Client: The target is a DUF3846 domain-containing protein from an unclassified Streptomyces. Its sequence is: MMPEAIAPWTPRESDTVELVPTGTAWDAVRSTDRFGRAVIDRLGSRCGAVIVDGSGAVLYWLVKPGSADKWMLPQYAVSIIGANAYVAVPSVRFVSGPGLHWGIAPTPLRCLTDTELLFAAIEAETERAYGPRS

The starting binder is a nanobody, numbered sequentially along its chain: EVQLVESGGGLVQPGRSLTLSCAASGFTGRFDLVGWYRQAPGKQRELVAAILYTEIILADSVKGRFTISRDNAKNSIYLQMNSLRPEDTALYYCAASRGGPVLEYWGQGTQVTVSS

Where is the site?

Consultant: It lies mostly on the target's strands, around Leu19, Asp53, Tyr60, Tyr86, Ala88 and Leu100, and includes loop residues such as Val17 and Ser55. All structures and binding outcomes here are computed predictions, not measurements.

Client: Call the best design so far the parent sequence. Would you expect the I57M variant to bind less well than it?

Consultant: No, comparable binding is expected. Ile57 in CDR2 rests against the target's Val17, and methionine does the same, so either hydrophobic side chain seems adequate. The parent sequence keeps isoleucine.

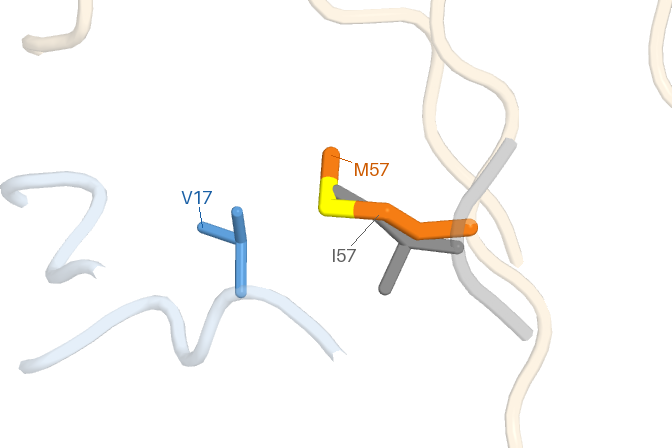
I57M is shown beside target Val17, with the old side chain gray, the new one orange and the target blue. Here and below, any dashes link polar atoms that lie close in one sampled model; the text follows the consensus of the predictions, so the two can differ.

Client: Would P101W be preferred over the parent sequence?

Consultant: No, the parent is predicted to bind better. Pro101 in CDR3 nestles among the target's Asp53, Tyr60, Ala88 and Leu100, with a hydrogen bond between its backbone and Ala88's. With tryptophan, no reliable binding arrangement emerges, probably because the double ring is too large for that pocket.

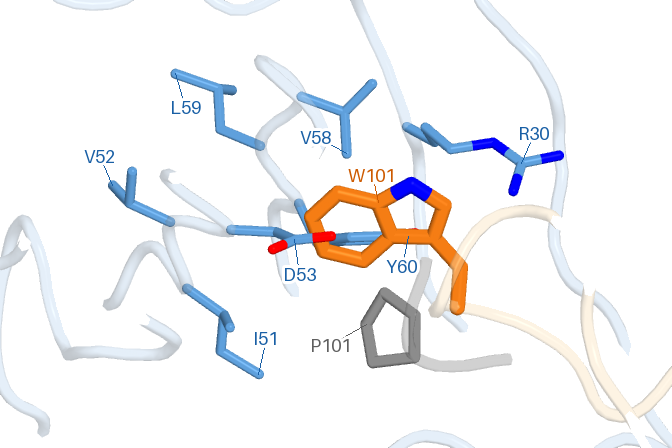
P101W is laid onto the parent's pose, near target Arg30, Asp53 and Tyr60.

Client: Does V102W reduce predicted affinity?

Consultant: Yes, the prediction is that it does. Val102 in CDR3 sits against the target's Tyr60 and Ile81, whereas the tryptophan design cannot be placed with confidence. That surface seems to suit a compact side chain.

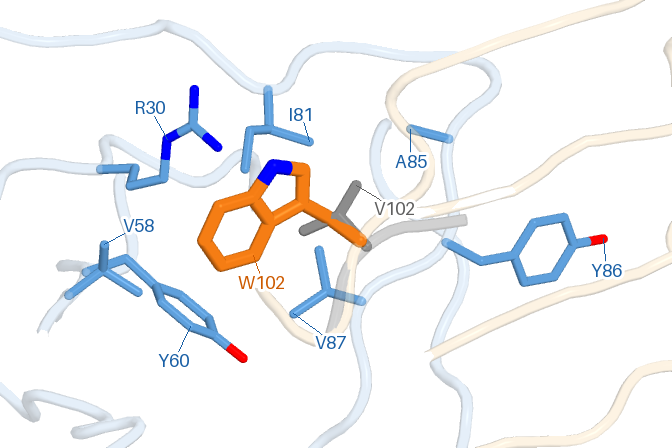
V102W is shown with target Tyr60, Ile81 and Val87.

Client: In which direction does P101L push binding?

Consultant: Upward, in the prediction, and this design becomes the parent sequence. Leu101 keeps proline's contacts and adds a backbone hydrogen bond to the target's Tyr60, although the binder's Gly99 loses its bond to target Arg30. Leucine plausibly fits the pocket while offering the backbone NH that proline lacks.

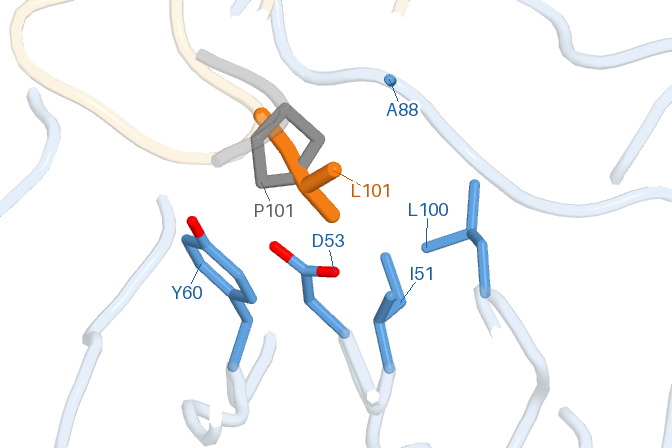
P101L is shown with target Asp53, Tyr60, Ala88 and Leu100.

Client: Would you expect L101D to bind less well than this parent?

Consultant: Yes, far weaker binding is predicted. Leucine occupies a largely hydrophobic pocket, and with aspartate the binder has no dependable placement. Burying a negative charge beside the target's own Asp53 is likely to be costly.

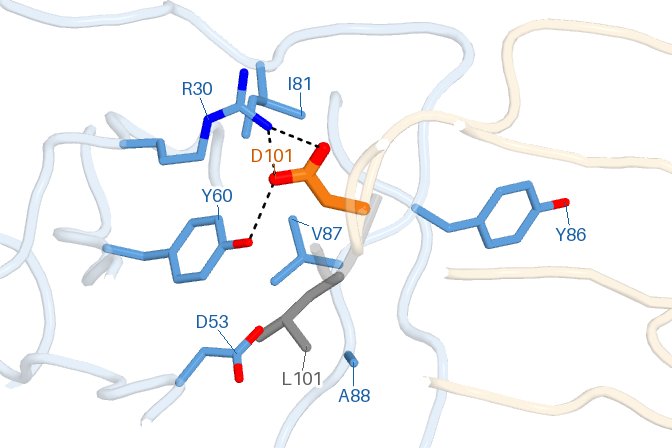
L101D is shown with target Arg30, Asp53, Tyr60 and Ala88.

Client: Would L52W be preferred for engaging the target?

Consultant: No, the parent sequence is predicted to bind far better. Leu52 in CDR2 leans on the target's Val17, while tryptophan leaves the complex uncertain. I infer that there is too little room for the larger group.

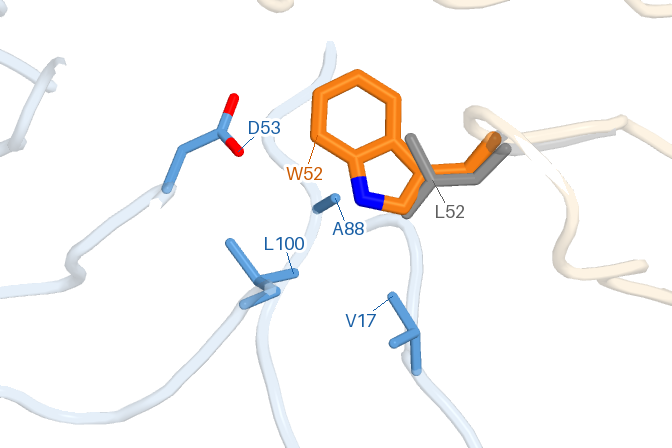
L52W is shown with target Val17, Asp53, Ala88 and Leu100.

Client: Is L103R predicted to lower affinity?

Consultant: Yes, computed affinity falls. Leu103 in CDR3 holds the target's Tyr86 both by side-chain packing and by a hydrogen bond between their backbones. The arginine design finds no convincing position, perhaps because a long, charged side chain replaces leucine poorly against that ring.

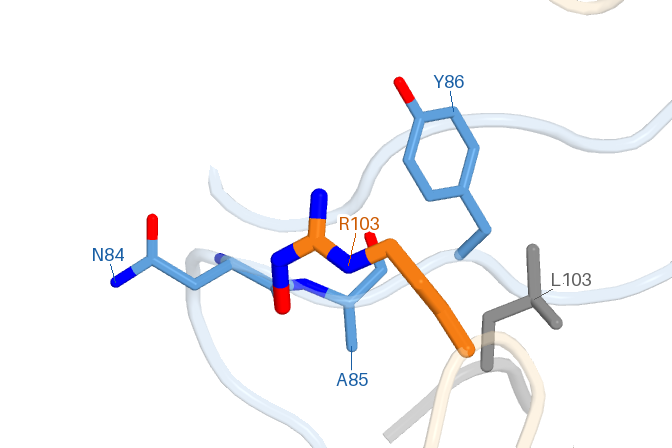
L103R is shown with target Asn84, Ala85 and Tyr86.

Client: Which way does Y53N move binding?

Consultant: Downward, as modelled. The binder's Tyr53, in CDR2, hydrogen-bonds to the target's Asp53 and lies against Ser55. Asparagine only grazes them, and the binder's Val102 also loses contact with target Tyr60. Asparagine can form hydrogen bonds, but appears too short to do so here.

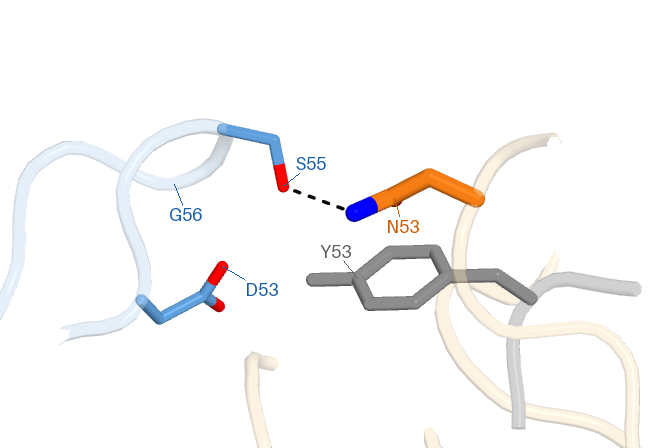
Y53N is shown with target Asp53, Ser55 and Gly56.

Client: Is the T54S design predicted to bind less well than the parent?

Consultant: No, about the same is expected. Neither threonine nor serine at this CDR2 position touches the target consistently, so the lost methyl group seems to matter little. The parent sequence stays as it is.

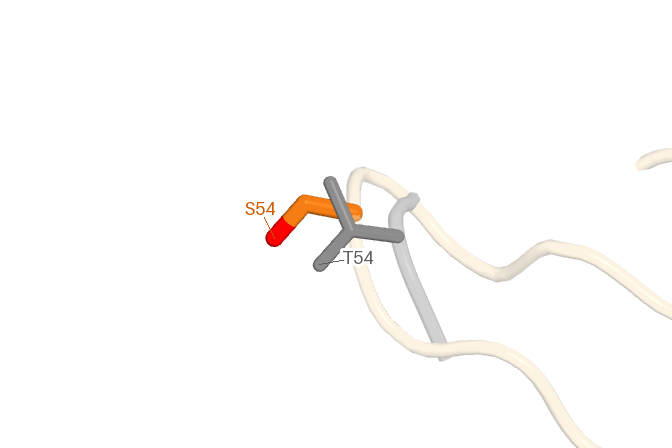
T54S is shown with no target residue close enough to draw.

Client: Would R30N together with L101P be preferred over the parent sequence?

Consultant: No, the parent has better predicted binding. The binder's position 30, in CDR1, makes no lasting contact as arginine or asparagine. Proline keeps the pocket contacts but gives up the backbone bond to target Tyr60. The earlier comparison of proline and leucine suggests that this could explain the decline, leaving the effect of R30N unclear.

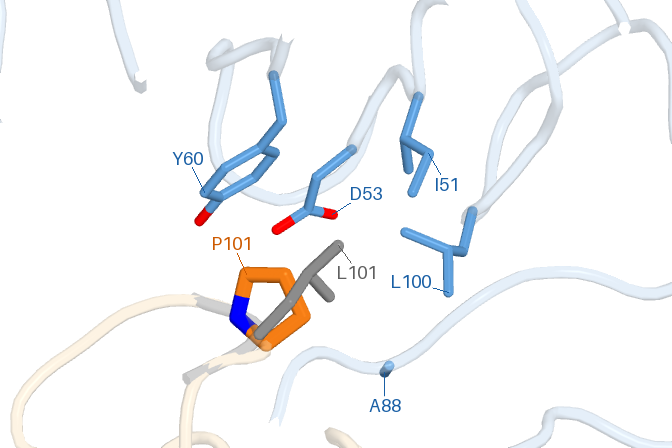
L101P is shown with target Asp53, Tyr60, Ala88 and Leu100.

Client: Does L103W reduce the modelled affinity?

Consultant: Yes, predicted affinity drops sharply. Leucine's hold on target Tyr86 gives way to a complex with no trustworthy geometry. Tryptophan is hydrophobic too, so size or shape is the likely problem.

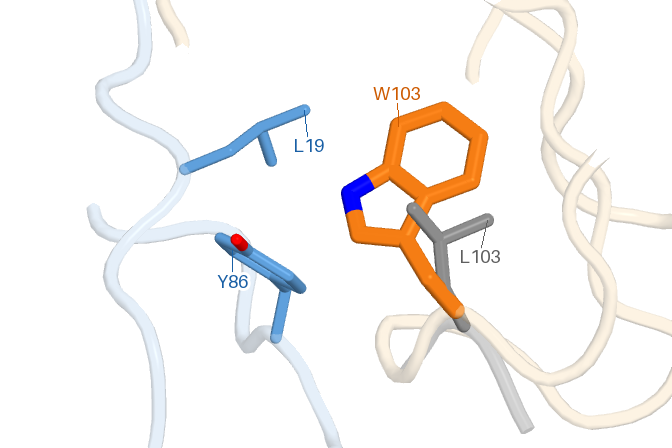
L103W is shown with target Leu19 and Tyr86.

Client: In which direction does L103Y push binding?

Consultant: Downward, by prediction. Tyr103 loses both the packing and the backbone bond with target Tyr86 and merely brushes Leu19, while the binder's Val102 comes away from target Tyr60. An ill-fitting side chain can apparently disturb the backbone pairing and its neighbor as well.

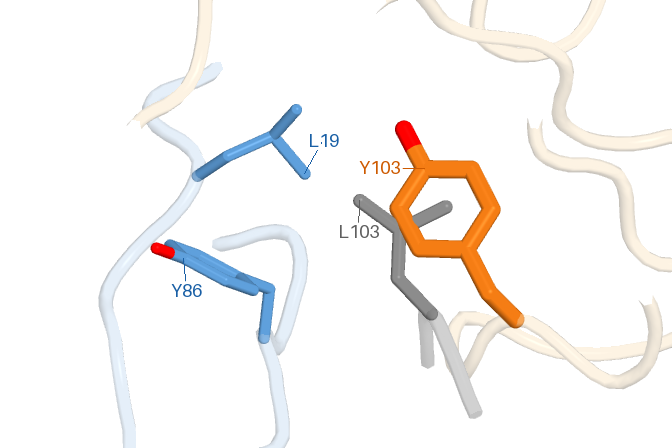
L103Y is shown with target Leu19 and Tyr86.

Client: Would you expect R98D with L101P to bind less well than the parent sequence?

Consultant: No, better binding is expected, and both edits carry forward. Position 98 in CDR3 has no stable target contact before or after. Pro101 loses the backbone bond to target Tyr60 and the packing against Ala88, though it keeps the backbone bond to Ala88. The binder's Val102 gains contact with target Val87.

This design differs from the start only by R98D, so that edit earns the credit. It may act through charge or loop shape, but direct contacts do not explain it.

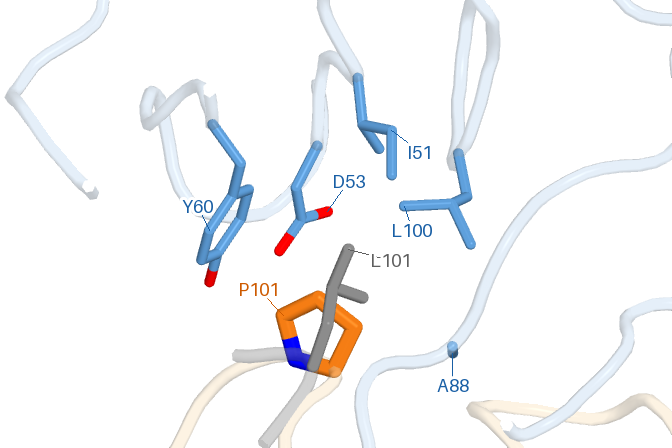
L101P is shown among target Asp53, Tyr60, Ala88 and Leu100.

Client: Would P101M with L103V be preferred over this parent?

Consultant: No, the parent is predicted to bind far better. Met101 stays in the pocket, gaining packing against target Ala88 and losing it against Asp53, which the binder's Tyr53 now rests on. Val103 hardly reaches target Tyr86 and loses the backbone bond, and Val102 leaves target Val87. I suspect the shorter side chain at 103, but the two edits cannot be separated.

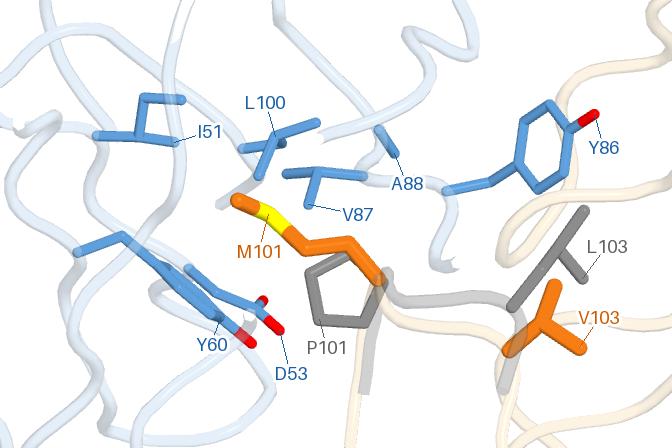
P101M and L103V are shown with target Asp53, Tyr60, Tyr86, Val87 and Ala88.

Client: Does L58S reduce computed affinity?

Consultant: No, it raises predicted affinity and joins the parent sequence. Neither leucine nor serine at this CDR2 position keeps in touch with the target, so the contacts offer no explanation.

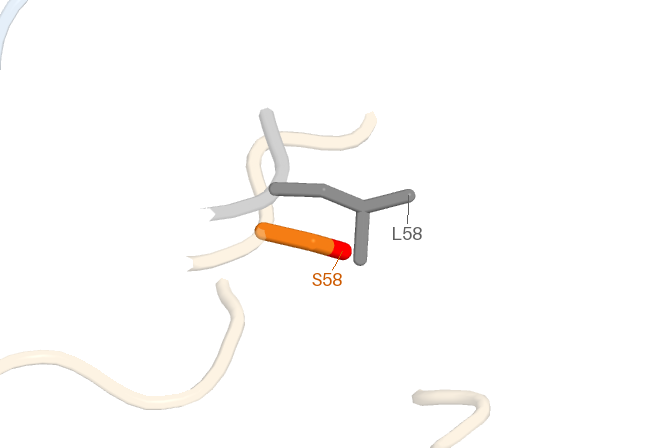
L58S is shown with no target residue near enough to draw.

Client: Which design is best overall?

Consultant: The one carrying L58S and R98D, with proline again at 101. Its predicted binding is far better than the start's, and confidence in its interface is moderate. Its sequence is: EVQLVESGGGLVQPGRSLTLSCAASGFTGRFDLVGWYRQAPGKQRELVAAILYTEIISADSVKGRFTISRDNAKNSIYLQMNSLRPEDTALYYCAASDGGPVLEYWGQGTQVTVSS

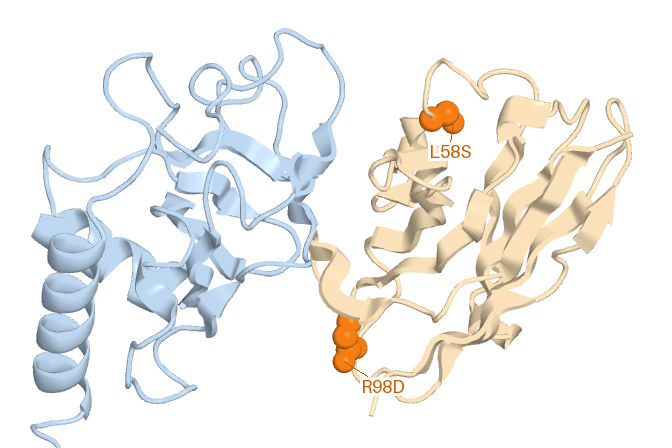
The whole final complex shows the target in pale blue, the binder in pale orange and the side chains that differ from the start as orange spheres.

Client: What does this target want from a binder?

Consultant: The predictions favor a CDR3 that pairs its backbone with the target's Tyr86 and Ala88 and presents modestly sized hydrophobic side chains. That means proline or leucine at 101, valine at 102 and leucine at 103. Leucine beats proline at 101 alongside Arg98, but is untested alongside Asp98.

In CDR2, they favor Leu52 and either isoleucine or methionine at 57 against target Val17, with Tyr53 reaching target Asp53. Ser58 and Asp98 are favored without steady contact.

Other binder positions contribute in the best design, though no edit tests them. Leu33 and Leu47 cover target Leu19, Tyr37 and Trp106 meet target Tyr86, Glu55 hydrogen-bonds to the backbone of target Val17, and Glu104 forms a salt bridge with target Arg30.

The predictions argue against tryptophan at binder positions 52, 101, 102 or 103, aspartate at 101, arginine or tyrosine at 103, and shortening Tyr53 to asparagine.